Designing a minibinder for a DUF6036 domain-containing protein from a Gemmatimonadales bacterium

Target sequence: MLPLESLIRDLNERGGRYVVVGGLAVVLHGHLRATGDIDLVVDLAPEQVDRTLAALEGAGFQPYLPVAPTHFADPAKRAVWVREQGMVVFSLRPRSGVPMVDLFLEHPMPFDQLWARSVVVNLRGVAVRIASIDDLIALKRQAGRPEDLTDAEALTEIKRLRAEQP

Starting binder: MTKEEIKELFDRMAEILSSSEENGGKTPEQIREIRDLRKELFKDVPDSEASWQARQEFLLSIVLYQQGELSEEQLDDLLDFVLDVRRAQ

Co-folded model of the target and the binder:
Amino acid sequence: MLPLESLIRDLNERGGRYVVVGGLAVVLHGHLRATGDIDLVVDLAPEQVDRTLAALEGAGFQPYLPVAPTHFADPAKRAVWVREQGMVVFSLRPRSGVPMVDLFLEHPMPFDQLWARSVVVNLRGVAVRIASIDDLIALKRQAGRPEDLTDAEALTEIKRLRAEQP
Amino acid sequence: MTKEEIKELFDRMAEILSSSEENGGKTPEQIREIRDLRKELFKDVPDSEASWQARQEFLLSIVLYQQGELSEEQLDDLLDFVLDVRRAQ
Repeated sequence: MLPLESLIRDLNERGGRYVVVGGLAVVLHGHLRATGDIDLVVDLAPEQVDRTLAALEGAGFQPYLPVAPTHFADPAKRAVWVREQGMVVFSLRPRSGVPMVDLFLEHPMPFDQLWARSVVVNLRGVAVRIASIDDLIALKRQAGRPEDLTDAEALTEIKRLRAEQP
Repeated sequence: MTKEEIKELFDRMAEILSSSEENGGKTPEQIREIRDLRKELFKDVPDSEASWQARQEFLLSIVLYQQGELSEEQLDDLLDFVLDVRRAQ
């Protein structure tokens, strides 16, 4: 957990805008499941990308592909990766090898709305920003793989149970 | 609920998680058991910001444990935290 803690703390200190999605966000909303990678939707404005890359470097993360991290900062490179290579995320790993961090190359929904609806959880003194349960359900349904739909169903039930509690 | 009983819940949920990873998913019985164990953790404790934080940290700690990323001290601290939250409300 040290590389993730360092990354999140650095992002928070630098004013980096990120939202945790995927399996980690599912667990933090109350559905126990295996999750290895940390999926981030980040603000892709140039100054925000610089903050995110600085936080990743400071936390010891290096790109999984044999490219410089600054390639992620180039919108033309991101477009090529998405359009020509079918990439969804740009992955980085710490020196320890796990966990990998996946940065979405394109926003799966409008970022300002995802950010505005996001929630902050306190994990042992570290503020972690995760997608709202509604947005996470939407993202899982958009992804549509069997595991994603199982996650969406579990989150829907959790949302219902919370609404029924006095 | 004692610290030992909270540890038993932790261990059982960790066992289910490990087994489900090996089998490529959870059976309906495992899904139901995790749901029941999660409810047991805070049965008779009113919802609060602290109780939700404890649920979140408990589940995350199980994941970290399975990845070899949770120390014995961190586990002990988690169990004390959950116990404290239960005793407060």

All structures and binding effects here are computed predictions, not measurements.

Problem: Briefly, what does changing the binder's glutamate 21 to aspartate do to predicted binding?

Solution: It impairs it. In the first helix, Glu21 rests against target Ala34, while Asp21 holds no lasting contact. Aspartate keeps the charge but is one carbon shorter, so it probably cannot reach. The starting design remains the template, the best design so far.

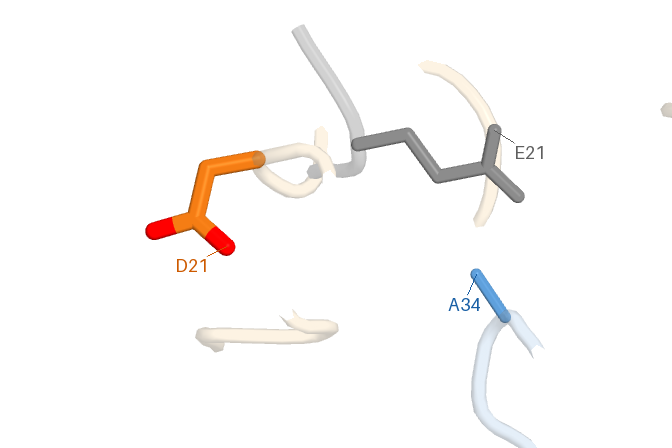
Glutamate 21 to aspartate beside target Ala34, with the old side chain gray, the new one orange and target residues blue. These views use one predicted model apiece and draw its polar contacts as dashes; only those that persist from model to model count as bonds in the text.

Problem: Would tryptophan 52, leucine 59 and glutamine 67 to tyrosine, plus glutamate 69 to valine, make predicted binding worse or better?

Solution: Much worse. In the template's third helix, Trp52 meets target Arg162, Leu59 covers target Gly30 and Leu32, and Gln67 hydrogen-bonds to the target's Thr35 backbone. Loop residue Glu69 bonds to the target's Met1 backbone. The candidate cannot be placed reliably, so no single mutation can be blamed.

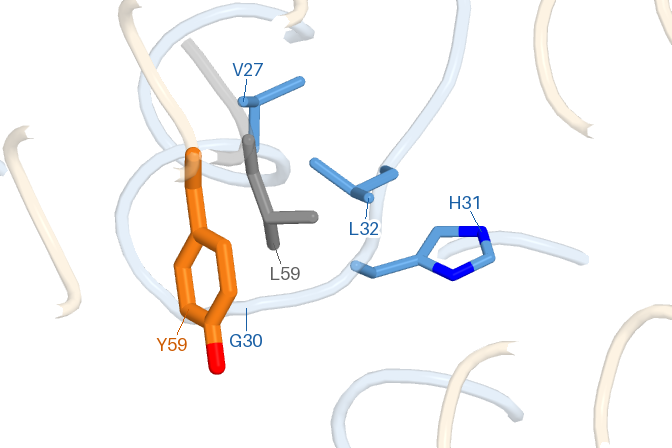
Leucine 59 to tyrosine near target Val27, Gly30, His31 and Leu32.

Problem: Should I expect arginine 35 to isoleucine to leave binding intact, or change it?

Solution: Change it, for the worse. This second-helix position trades a salt bridge with target Glu157 for contact with target Leu161. A greasy, branched side chain may sit poorly so near a charged group, and isoleucine also favors helices less than arginine does.

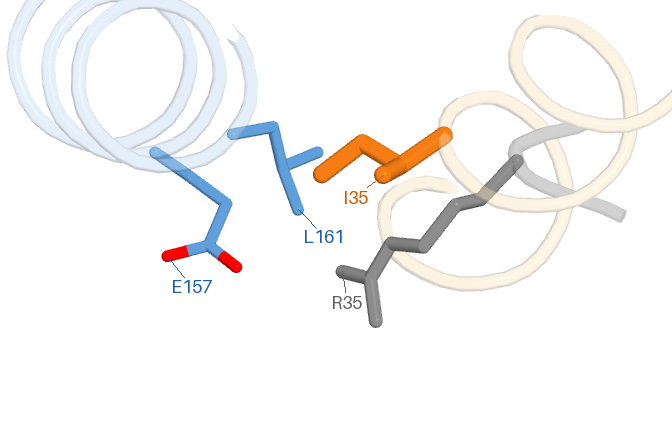
Arginine 35 to isoleucine with target Glu157 and Leu161.

Problem: What do valine 63 to isoleucine and leucine 78 to isoleucine do to predicted binding?

Solution: They impair it severely. Val63, in the third helix, nestles against target Val27, while Leu78, in the fourth, has no regular target partner. No dependable complex emerges. An extra carbon at 63 might crowd the interface, or the change at 78 might disturb the binder's fold.

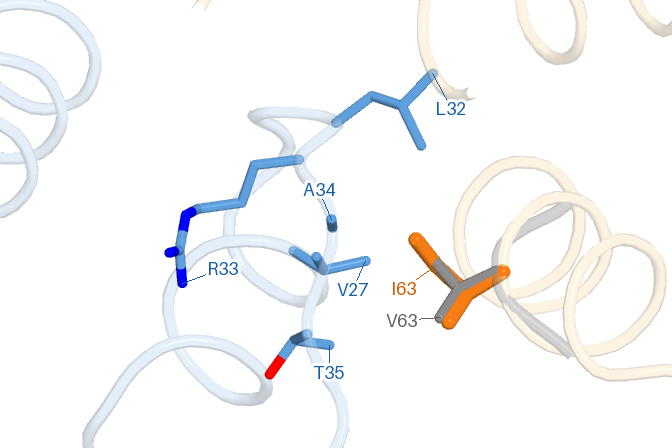
Valine 63 to isoleucine among target Val27 and Leu32 through Thr35.

Problem: Hypothetically, would arginine 35 to histidine make the modelled binding worse or better?

Solution: Neither. His35 gives up the salt bridge and lies against target Leu161 and Arg162. The binder gains contacts through Glu21 and Lys26 but loses others through Arg38, Trp52 and Ser61. The salt bridge thus looks dispensable, and histidine's polarity may explain why it fares better than isoleucine. The template stays.

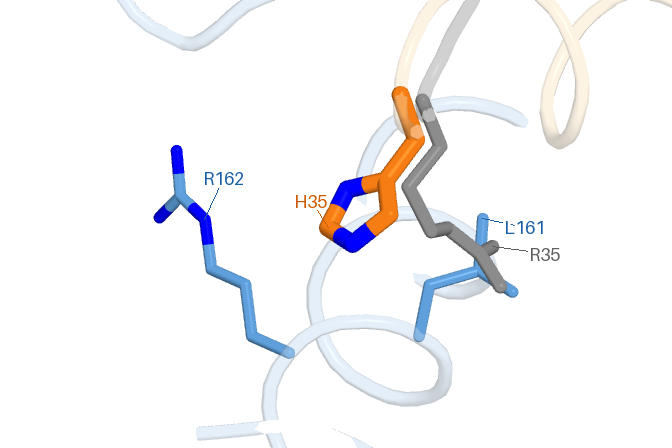
Arginine 35 to histidine near target Leu161 and Arg162, with the old binder laid onto the new pose.

Problem: Should I expect glutamine 56 to arginine to leave binding intact, or change it?

Solution: Change it, for the better. In the third helix, Arg56 keeps glutamine's contacts with target Leu28 and Val121, though not its hydrogen bond to the Leu28 backbone. Binder Arg38 now meets target Ile158, and binder Asp47 meets target Gln165. Arginine's long carbon stem plausibly suits this hydrophobic patch while leaving its charge exposed. This candidate becomes the template.

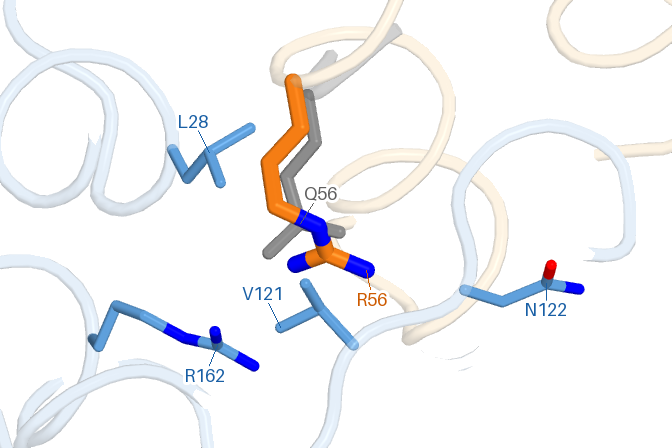
Glutamine 56 to arginine with target Leu28, Val121, Asn122 and Arg162.

Problem: Briefly, how do arginine 35 to glutamate and aspartate 47 to asparagine affect predicted binding?

Solution: Hardly at all. Glu35 loses hold of target Glu157, as like charges would suggest. In the binder's loop, Asn47 exchanges contact with target Gln165 for hydrogen bonds to the backbone of target Leu161, Arg162 and Glu164. Gains and losses may cancel, and neither mutation is kept.

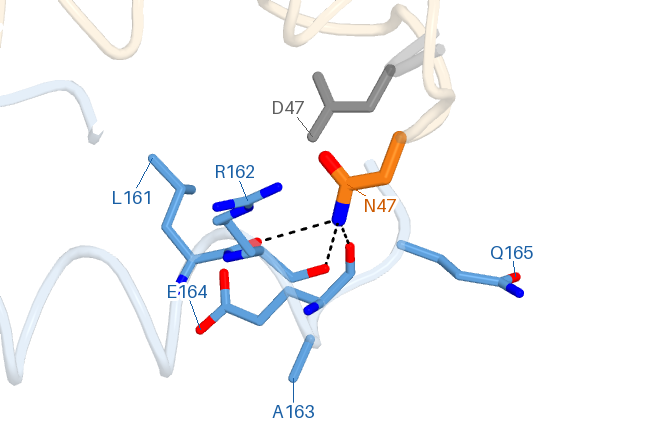
Aspartate 47 to asparagine beside target Leu161 through Gln165.

Problem: Would glutamate 57 to leucine with leucine 64 to alanine make predicted binding worse or better?

Solution: Far worse. Both sit in the third helix. Glu57 forms a salt bridge and a backbone hydrogen bond with target Arg124, whereas Leu57 only leans on target Leu123 and Arg124. Ala64 loses leucine's contact with target Leu2. A polar anchor and a hydrophobic contact vanish together, and either could matter.

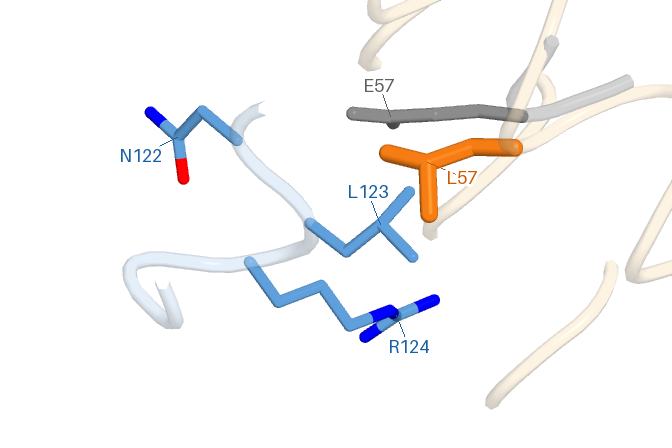
Glutamate 57 to leucine near target Asn122, Leu123 and Arg124.

Problem: Should I expect arginine 56 to threonine to preserve binding, or change it?

Solution: Change it, for the worse. Thr56 touches target Leu28 and restores the hydrogen bond to its backbone, but misses target Val121. Spanning both residues seems to matter more than making that bond.

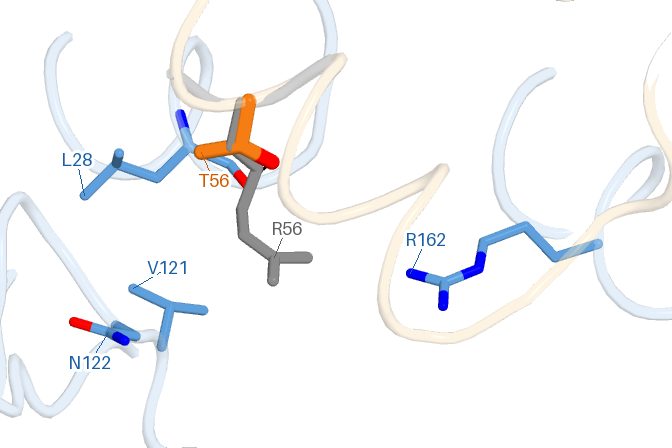
Arginine 56 to threonine with target Leu28, Val121, Asn122 and Arg162.

Problem: What does isoleucine 62 to methionine do to predicted binding?

Solution: It impairs it badly. Ile62, in the third helix, is among the binder side chains surrounding target Leu32. With methionine, the prediction finds no convincing arrangement. Both are hydrophobic, so isoleucine's compact, branched shape is probably what fits here.

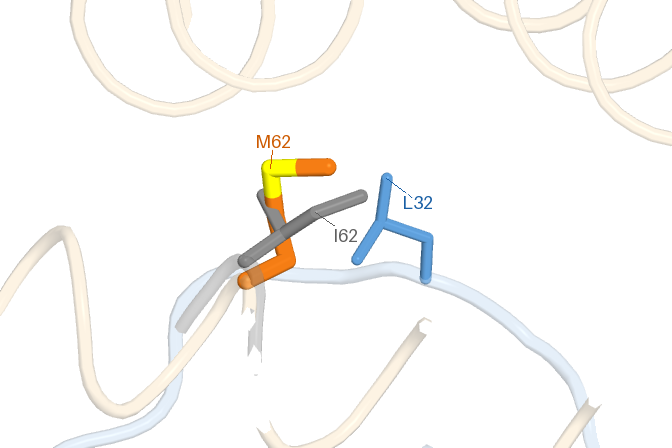
Isoleucine 62 to methionine beside target Leu32.

Problem: Would glutamate 21 to leucine, lysine 26 to valine, and arginine 38 and glutamine 67 to phenylalanine make predicted binding worse or better?

Solution: Much worse. Leu21 still meets target Ala34, but hydrogen bonds to the target backbone disappear: from loop residue 26 to Leu32, second-helix residue 38 to Gly30, and residue 67 to Thr35. Val26 and Phe38 only graze the target, while Phe67 lies on target Gly36 and Pro99. Hydrophobic side chains may be poor partners for this stretch of backbone, though their individual effects are unknown.

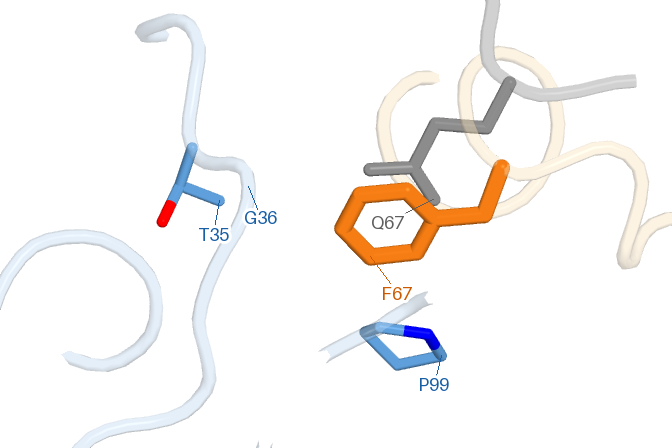
Glutamine 67 to phenylalanine near target Thr35, Gly36 and Pro99.

Problem: Should I expect leucine 17 to asparagine, aspartate 47 to glutamate, leucine 59 to glutamine and leucine 64 to valine to leave binding intact, or change it?

Solution: Change it, greatly for the worse. In the template, first-helix Leu17 covers target Leu32 through Ala34, Leu59 covers target Gly30 through Leu32, Leu64 meets target Leu2, and Asp47 meets target Gln165. The candidate has no trustworthy placement. Putting polar groups around target Leu32 is a likely, but unisolated, cause.

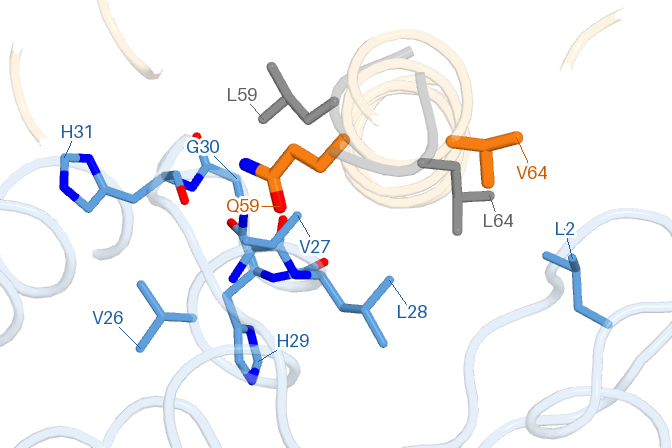
Leucine 59 to glutamine and leucine 64 to valine near target Leu2 and Val26 through His31, with the candidate laid onto the earlier design's pose.

Problem: Briefly, what do lysine 26 to serine and lysine 39 to glutamate do to predicted binding?

Solution: They improve it. Ser26 drops lysine's hydrogen bond to the target's Leu32 backbone, and second-helix Glu39 loses a faint touch on target Leu161. Meanwhile binder Ile31 settles against target His31 and Thr150. The mutated residues' own contacts do not explain the gain, but reducing positive charge near the target's arginines may help. Both mutations enter the template.

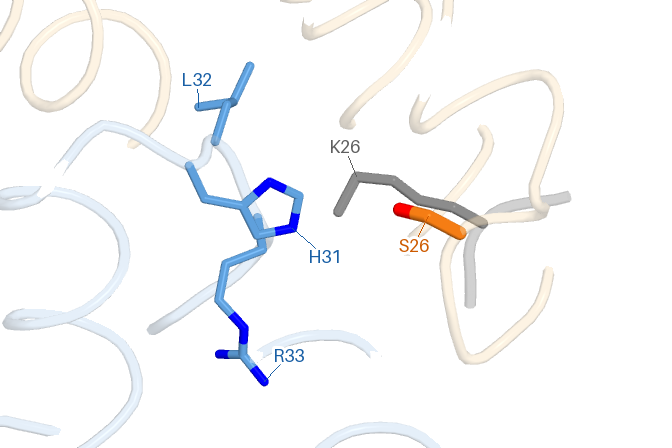
Lysine 26 to serine near target His31, Leu32 and Arg33.

Problem: Would aspartate 47 to proline with leucine 59 to phenylalanine make predicted binding worse or better?

Solution: Far worse. Pro47 still touches target Gln165 but loses aspartate's hydrogen bond to it. Phe59 keeps target Gly30 and Leu32 and adds His31, yet binder Ile31 loses His31 and binder Arg38 loses target Ile158. The larger ring may displace its neighbors, or proline may distort the loop.

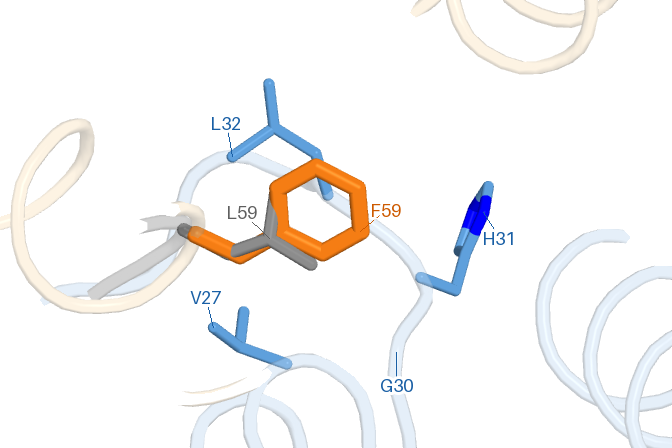
Leucine 59 to phenylalanine with target Val27, Gly30, His31 and Leu32.

Problem: Should I expect arginine 38 to lysine and arginine 56 to valine to leave binding intact, or change it?

Solution: Change it, sharply for the worse. Lys38 keeps the hydrogen bond to target Gly30 but no longer presses against Gly30 or Ile158. Val56 reaches target Leu28 but not Val121. This echoes threonine and again suggests that position 56 needs length, although Lys38 may share the blame.

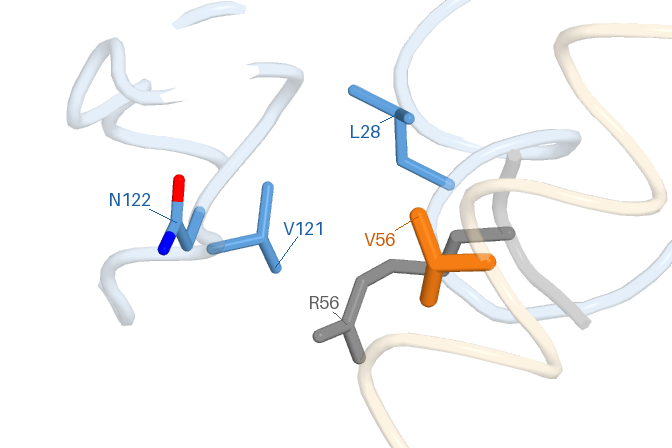
Arginine 56 to valine with target Leu28, Val121 and Asn122.

Problem: What do arginine 38 to glutamine, glutamine 53 to glutamate, glutamine 67 to asparagine and glutamine 74 to glutamate do to predicted binding?

Solution: They improve it. Third-helix Glu53 keeps its contact with target Asn122 and adds hydrogen bonds to that residue and the target's Arg124 backbone. Asn67 preserves the bond to target Thr35. Gln38 merely brushes target Gly30, losing arginine's bond, and fourth-helix Glu74 just reaches target Met1. The new bonds from Glu53 are a plausible source of the gain, but the mutations are tested only together. All are kept.

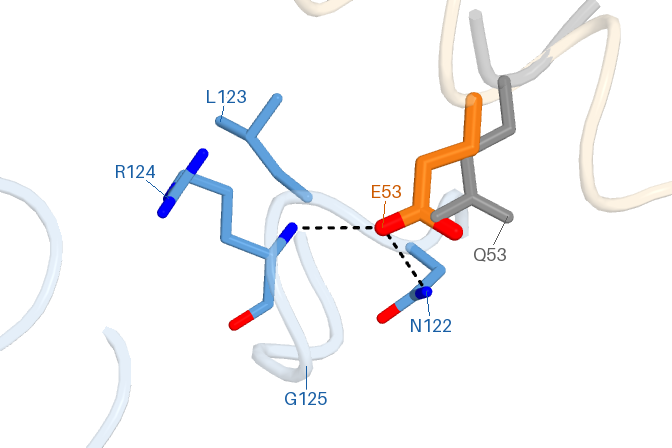
Glutamine 53 to glutamate with target Asn122, Leu123, Arg124 and Gly125.

That candidate is the best overall, with a confidently modelled interface and far better predicted binding than the start. It carries Ser26, Gln38, Glu39, Glu53, Arg56, Asn67 and Glu74.

Final binder: MTKEEIKELFDRMAEILSSSEENGGSTPEQIREIRDLQEELFKDVPDSEASWEARREFLLSIVLYQNGELSEEELDDLLDFVLDVRRAQ

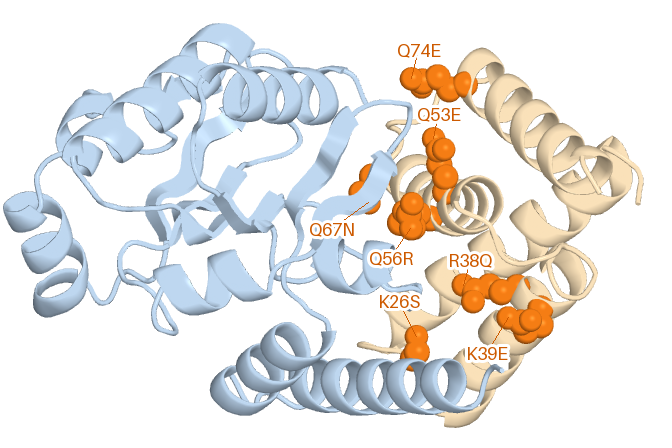
The final complex, with the target pale blue, the binder pale orange and side chains that differ from the start as orange spheres.

For this target, the predictions favor a close hydrophobic fit around its loop residue Leu32, supplied by binder Met13, Leu17, Ile34, Leu59 and Ile62. Binder Leu60, Val63 and Leu64 extend that surface toward target Leu123, Val27 and Met1. They also favor a long side chain at binder position 56, preferably arginine, spanning target Leu28 and Val121. Glutamates at 53 and 57 suit target Asn122 through Arg124, an amide at 67 suits the target's Thr35 backbone, and glutamate at 21 reaches target Ala34. Position 35 tolerates histidine in place of its salt bridge, but not isoleucine.

The predictions disfavor shortening the side chains at 21 or 56 and replacing Ile62 with methionine. On weaker evidence from combined mutations, they also argue against aromatic or polar residues at 59, smaller ones at 64, and hydrophobic ones at 57 or 67.